Scientist: What surface of the target does this minibinder cover?

Colleague: A patch of strands, helices and loops on an alpha/beta hydrolase from Pseudomonadota. The structures and binding effects here are plausible, but all are computed, not measured.

Scientist: The target sequence is: MTISMKEETCPSCSKGRTHTWTSADGLRLAGESWGDPLGAPVILLHSSGQTRHAWSGIGHALGAAGFHAVAFDARGHGESDWSPTGNYSQIAMVRDLERVATLFDGRRPMLVGAGLGGGTSLLAVGEGFLDAAYWCSSTLRRVSSRTVSSVCSR

The binder starts as: SRKPYVIPLMEKIRPILASHFKNSSEVFTIVMPVDDDDDDDDDDEDIVIIQFEWVFKEIDGELKLVLRVRLIIIDSNGNVEIFEGEFN

The two are predicted to dock like this:
Amino acid sequence: MTISMKEETCPSCSKGRTHTWTSADGLRLAGESWGDPLGAPVILLHSSGQTRHAWSGIGHALGAAGFHAVAFDARGHGESDWSPTGNYSQIAMVRDLERVATLFDGRRPMLVGAGLGGGTSLLAVGEGFLDAAYWCSSTLRRVSSRTVSSVCSR
Amino acid sequence: SRKPYVIPLMEKIRPILASHFKNSSEVFTIVMPVDDDDDDDDDDEDIVIIQFEWVFKEIDGELKLVLRVRLIIIDSNGNVEIFEGEFN
């Protein structure tokens, strides 16, 4: 009888735990997390045409490496709701991402995005720093330790 | 110029992600806030943005798969540093 424990049964870190959230505009968002809840937080954002399952291998690997990783289905994808008003803007997706991030109780996660998910991640950061003057100088091709506040004009 | 966490952070993240994306041409973007001082004021953070993609390049007459990386660091004062590199 015993056994095994083993082993490959890999505890909670190898199989994802399911989650749901409610977006600011009332949509149910479905997701999955891996790893120790006290681990360094990571959110994985899939590209258009995919679902959170594009991240299953990475989520398992991050969990095994001690991260607390979560992936969720973007609105209109996978098991998440479709918007009844047709709102699929990147701002709406950023608000979804903020709701998913509440899993981490205020700790700020690393965001890993592919394609569309990368754009959502970049906009989420811009929302967190919002000073329109600061971001309108996005022509920062090559800068070495300089302040860029003087490049944006109103 | 004074961001000693940059290289260790890249080394920590790279192997975890490389095994999944070897055959993908999509651009991947990592965004993380990073506290860069030890006084714990926490009002001010750096933002680290890492973009990477696997691309094929001809090197010495041979087609090779190369990891192209751009690292963008925005400090709490709005200074921006950009580092770019390729690895194979």

So if I introduce M32Q+P33V+F83Y, in the binder's first and fourth strands, does predicted binding go down?

Colleague: The starting design has no reliable pose, so its contacts are unknown. But no, predicted binding goes up, making this the best design so far. Q32 rests on target M110 and V33 on target R108, while Y83 makes no lasting contact. Removing proline frees a backbone NH and may regularize the strand, though no mutation is tested alone.

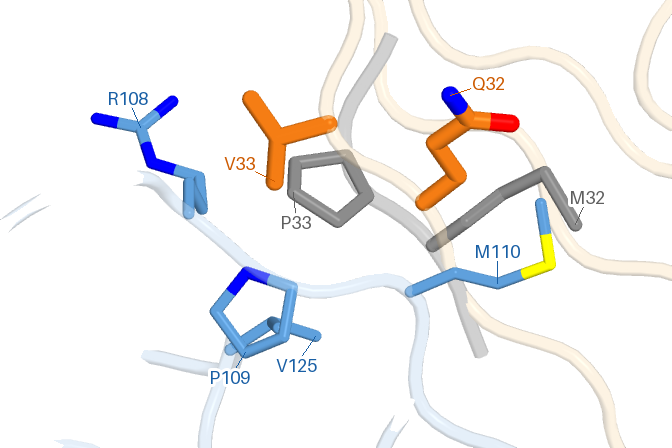
P33V+M32Q near target R108, M110 and V125, with old side chains gray, new ones orange and target residues blue. Throughout, dashed lines are the polar contacts of just the one model drawn; only those that persist from model to model count as bonds in the text.

Scientist: Does L17N+Q32K+Q51M leave binding unchanged?

Colleague: L17, in the binder's helix, lies against target I58 and V112. Q32 meets target M110, and Q51, in the second strand, grazes target L122. No, predicted binding falls sharply, with no reliable pose. Putting polar asparagine against hydrophobic residues is one possible cause.

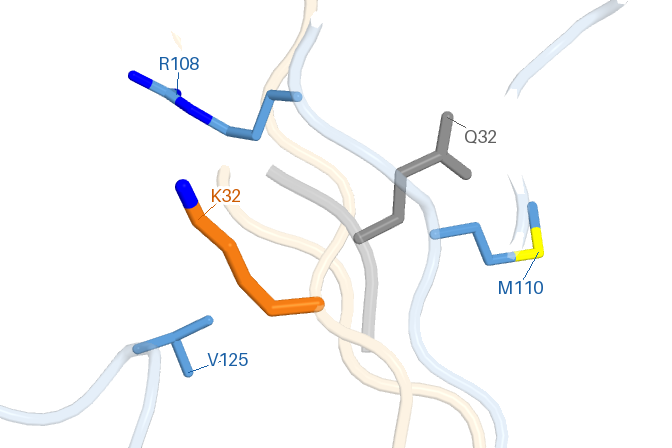
Q32K overlaid on the earlier pose, near target R108, M110 and V125.

Scientist: True or false: V27Y+I47T+I49F would outperform the best design so far.

Colleague: Binder loop residue V27 forms a backbone hydrogen bond with target G115. In the second strand, I47 brushes target V125 and I49 sits on target L122. False, it is predicted to do far worse, and its placement becomes uncertain. The aromatic rings may crowd the interface.

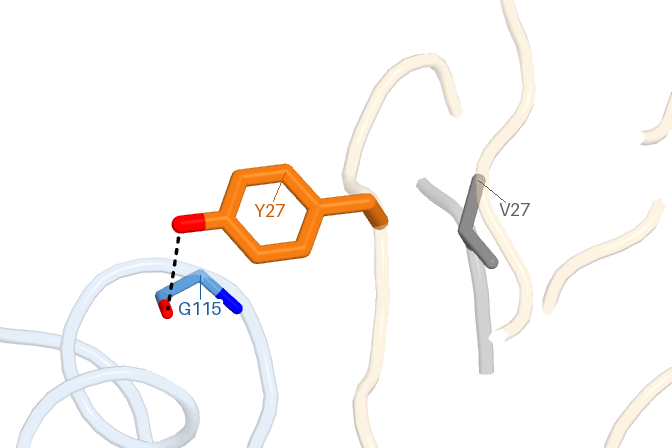
V27Y beside target G115.

Scientist: Can you tell me how binding shifts, if at all, with H20E?

Colleague: H20, in the binder's helix, leans on target I58. Predicted binding hardly shifts, and histidine stays. E20 touches target G57 and I58, but the pose moves and binder E26 loses its hydrogen bond to the backbone of target G115. Gain and loss may cancel.

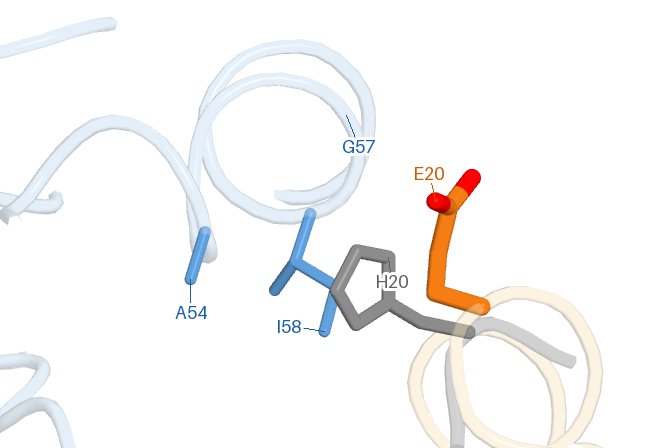
H20E near target A54, G57 and I58.

Scientist: Is F21L+T29I+V31W harmful or helpful?

Colleague: F21, in the binder's helix, contacts target W55. In the first strand, T29 pairs its backbone with target G113 and touches G118 and L122, while binder V31 pairs with target L111 and touches S121 and V125. Harmful, apparently: predicted binding drops, with no dependable pose. Tryptophan may be too bulky for that strand pairing, though the other mutations could contribute.

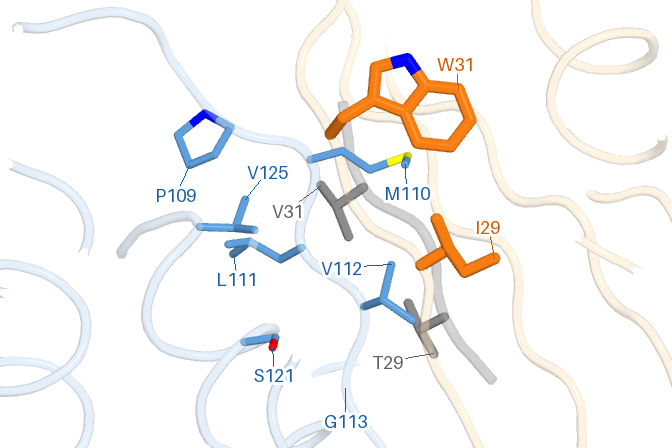
T29I+V31W near target L111, G113, S121 and V125.

Scientist: Explain what L9Q does to binding.

Colleague: L9, in the binder's helix, rests on target F67 and M110. The mutation enhances predicted binding and is kept. The pose moves, and Q9 lightly touches target A40, F67 and M110. Those lighter contacts don't explain the gain, though a polar residue may suit a partly exposed position.

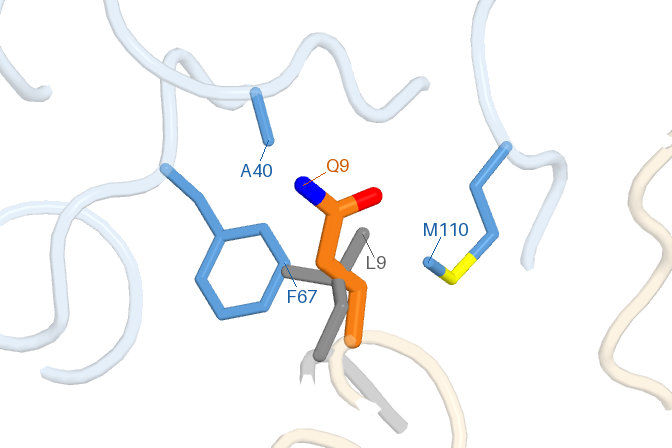
L9Q near target A40, F67 and M110.

Scientist: So if I introduce H20E with Q9 in place, does binding go down?

Colleague: Binder H20 still sits on target I58. Yes, predicted binding drops. E20 keeps that contact in a shifted pose, so the contacts offer no clear reason.

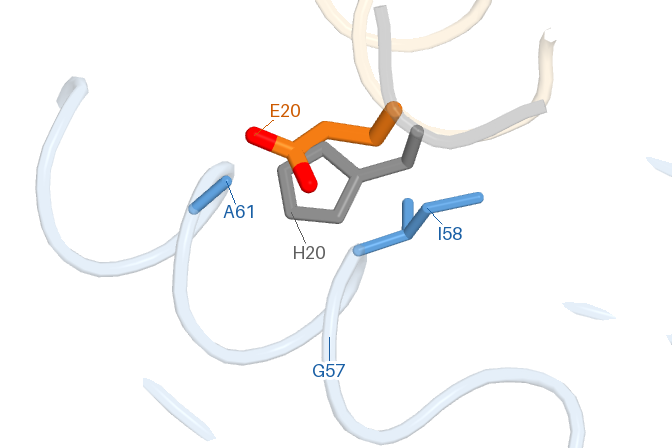
H20E near target G57, I58 and A61.

Scientist: Does K22P leave binding unchanged?

Colleague: K22, in the loop after the binder's helix, has no stable target contact. No, predicted binding goes down a long way. P22 has none either, and binder H20 gains a contact with target G57. Proline restricts the backbone, so it may distort the link between helix and strand.

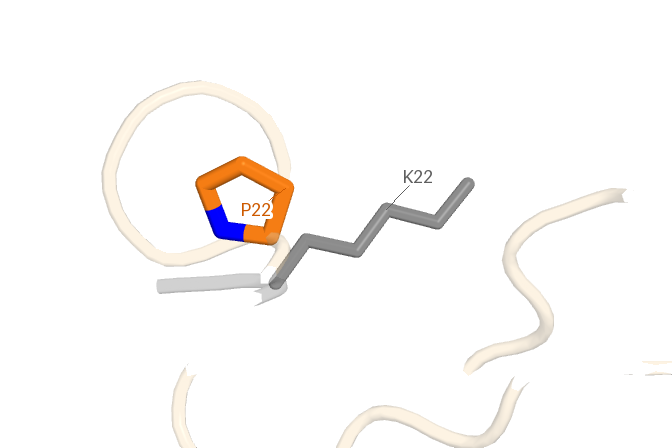
K22P, with no target residue close enough to draw.

Scientist: True or false: E45D would outperform the best design so far.

Colleague: E45, in the binder's second strand, forms a salt bridge with target R108. False, the two are predicted to roughly tie, and glutamate stays. D45 keeps the bridge, suggesting that either length of acidic side chain serves.

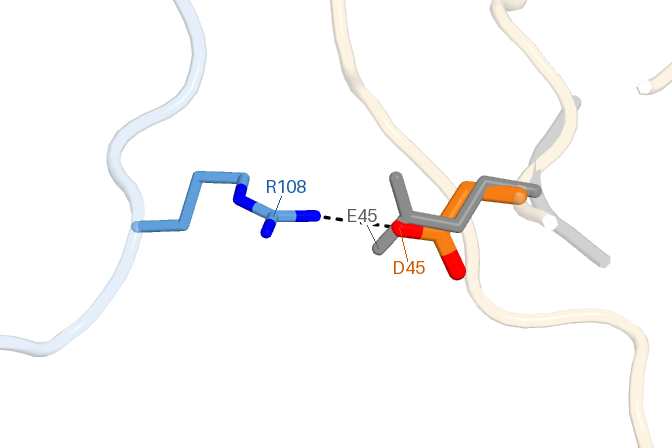
E45D beside target R108.

Scientist: How does binding shift, if at all, with E53A+R68V?

Colleague: These sit in the binder's second and third strands, neither in steady contact with the target. Predicted binding shifts upward, and both mutations carry forward. V68 reaches target L140, while A53 makes no stable contact here. As the pose adjusts, binder V27 gains target W135, binder I74 gains target E127, and binder V31 loses target L122. Trimming long, charged side chains may let the sheet settle closer, but neither mutation can take sole credit.

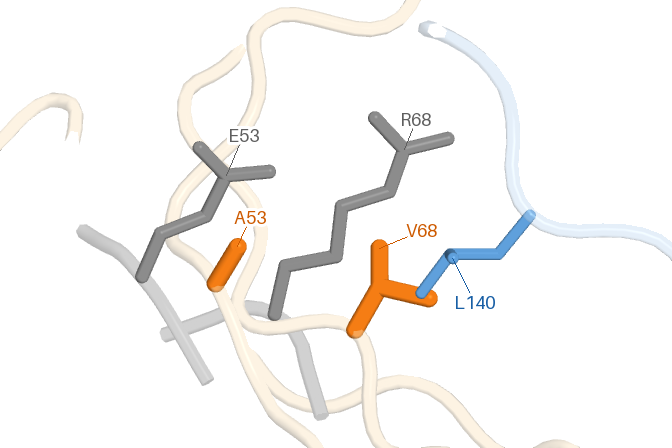
R68V+E53A with target L140.

Scientist: Is V31F+E45Y+E84Q harmful or helpful?

Colleague: V31 lies against target S121 and V125, E45 bridges to target R108, and E84, in the fourth strand, skims target R141 and R142. Very harmful, by prediction. F31 keeps the backbone bond to target L111, but in a shifted pose its ring meets target L111, L123, E127 and L130. Y45 trades the salt bridge for a hydrogen bond and packing, and binder I49 comes off target L122. Added bulk, lost charge or both may be responsible.

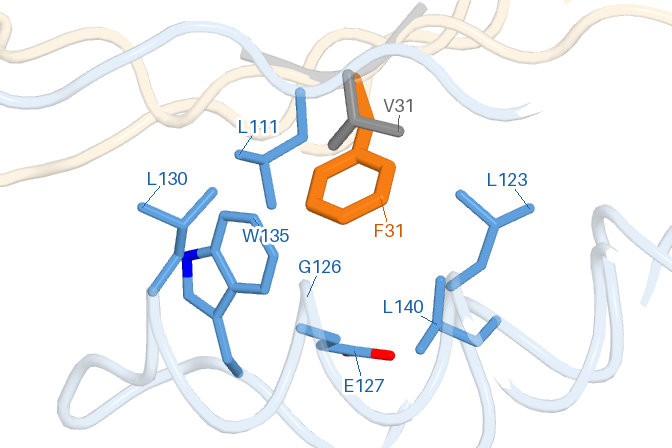
V31F near target L111, L123, E127 and L130, with the old binder overlaid on the new pose.

Scientist: Explain what V31I does on its own.

Colleague: It replaces that same valine against target S121 and V125, and it impairs predicted binding. I31 keeps those contacts and the backbone bond, and adds target L122. But the pose moves, separating binder V27 from target W135 and binder I74 from target E127. Even one extra carbon seems too much here.

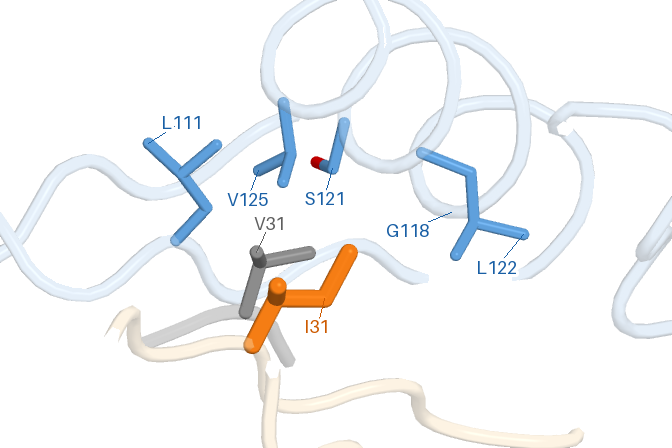
V31I near target L111, S121, L122 and V125.

Scientist: So if I introduce I13L+I16S+V31Q, does binding go down?

Colleague: In the binder's helix, I13 nestles against target V42, L62 and M110, and I16 against target L62. V31 still faces target S121 and V125. Yes, predicted binding drops steeply, with no trustworthy pose. Serine and glutamine probably suit these largely nonpolar spots poorly, though the effects can't be separated.

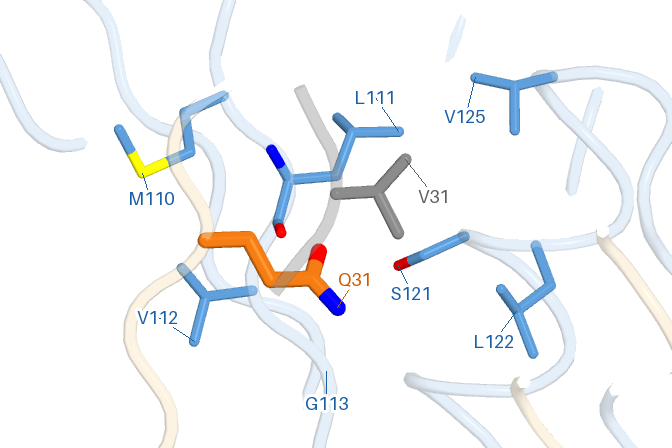
V31Q overlaid on the earlier pose, near target L111, S121 and V125.

Scientist: Does L17A+E26R+E84P leave binding unchanged?

Colleague: L17 covers target I58 and V112. Binder loop residue E26 brushes target S47, Q50, A114 and G115, and E84 skims target R141 and R142. No, predicted binding falls greatly, and no reliable pose remains. Alanine may leave a hydrophobic gap, but the charge reversal or a proline in a strand could also hurt.

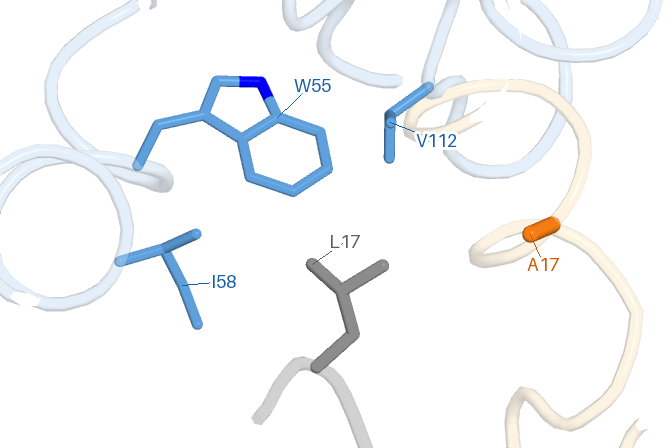
L17A overlaid on the earlier pose, near target W55, I58 and V112.

Scientist: True or false: H20E, now alongside A53 and V68, would outperform the best design so far.

Colleague: Binder H20 again rests on target I58. False, it is predicted to underperform badly, with no dependable placement. The cost of this mutation seems to depend on the rest of the binder, since it ties in an earlier setting.

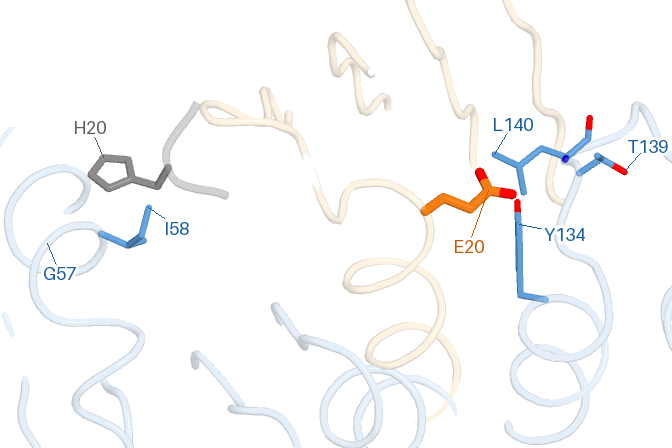
H20E overlaid on the earlier pose, with target G57, I58 and Y134.

Scientist: Could you tell me how binding shifts with K12F?

Colleague: K12, in the binder's helix, hydrogen-bonds to the backbone of target A65 and lies against target A65 and F67. Predicted binding shifts far downward, and the pose becomes uncertain. Phenylalanine's side chain cannot donate that hydrogen bond, which may be why.

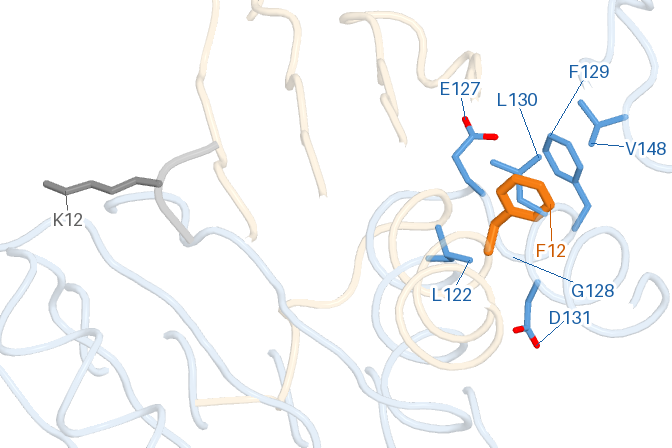
K12F overlaid on the earlier pose, with target L122, E127, F129 and L130.

Scientist: Is I16L harmful or helpful?

Colleague: I16, in the binder's helix, sits on target L62. Helpful, the prediction says, and it is kept. L16 lightly touches target I58 and L62, the pose shifts, and binder K12 loses its packing against target A65. The contacts don't explain the gain, though leucine generally suits a helix better than isoleucine does.

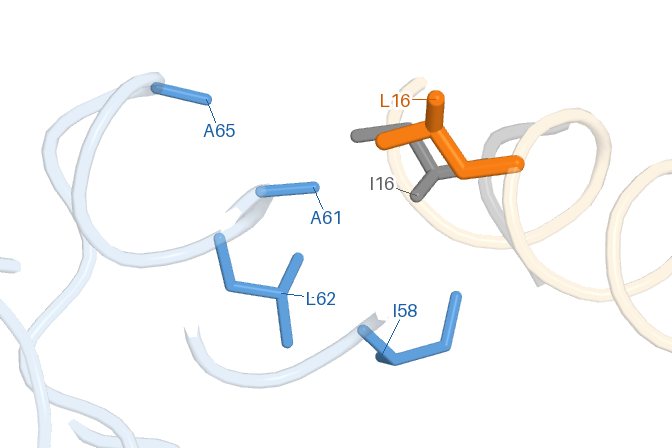
I16L near target I58, A61, L62 and A65.

Scientist: Which design is best overall?

Colleague: The one carrying L9Q+I16L+M32Q+P33V+E53A+R68V+F83Y. It is predicted to bind far better than the starting design, with a confidently modelled interface.

Its sequence is: SRKPYVIPQMEKIRPLLASHFKNSSEVFTIVQVVDDDDDDDDDDEDIVIIQFAWVFKEIDGELKLVLVVRLIIIDSNGNVEIYEGEFN

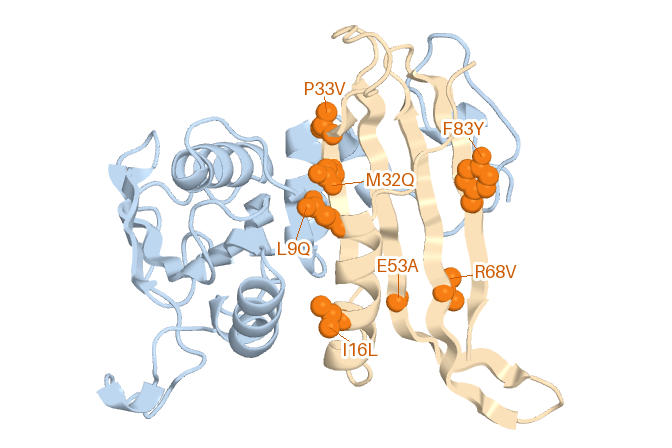
The whole final complex, with the target pale blue, the binder pale orange and side chains that differ from the start as orange spheres.

Scientist: What does this target want from a binder?

Colleague: The predictions favor backbone pairing of binder V27, T29 and V31 with target G115, G113 and L111, followed by Q32 and V33 against target M110 and R108. Position 31 does best with compact valine.

Alongside, they favor a helix whose hydrophobic I13, L17 and F21 cover target V42, W55, I58, L62 and V112. That helix does best with glutamine at 9, a hydrogen-bonding lysine at 12, leucine at 16 and histidine at 20. On the binder's sheet, I47 and I49 cover target V125 and L122, either acid at 45 pairs with target R108, and small nonpolar residues at 53 and 68 are favored together.

The predictions argue against extra bulk at 31, glutamate at 20, phenylalanine at 12 and proline at 22. Polar or undersized replacements on the helix's hydrophobic face also look unfavorable, though that evidence comes only from combined mutants.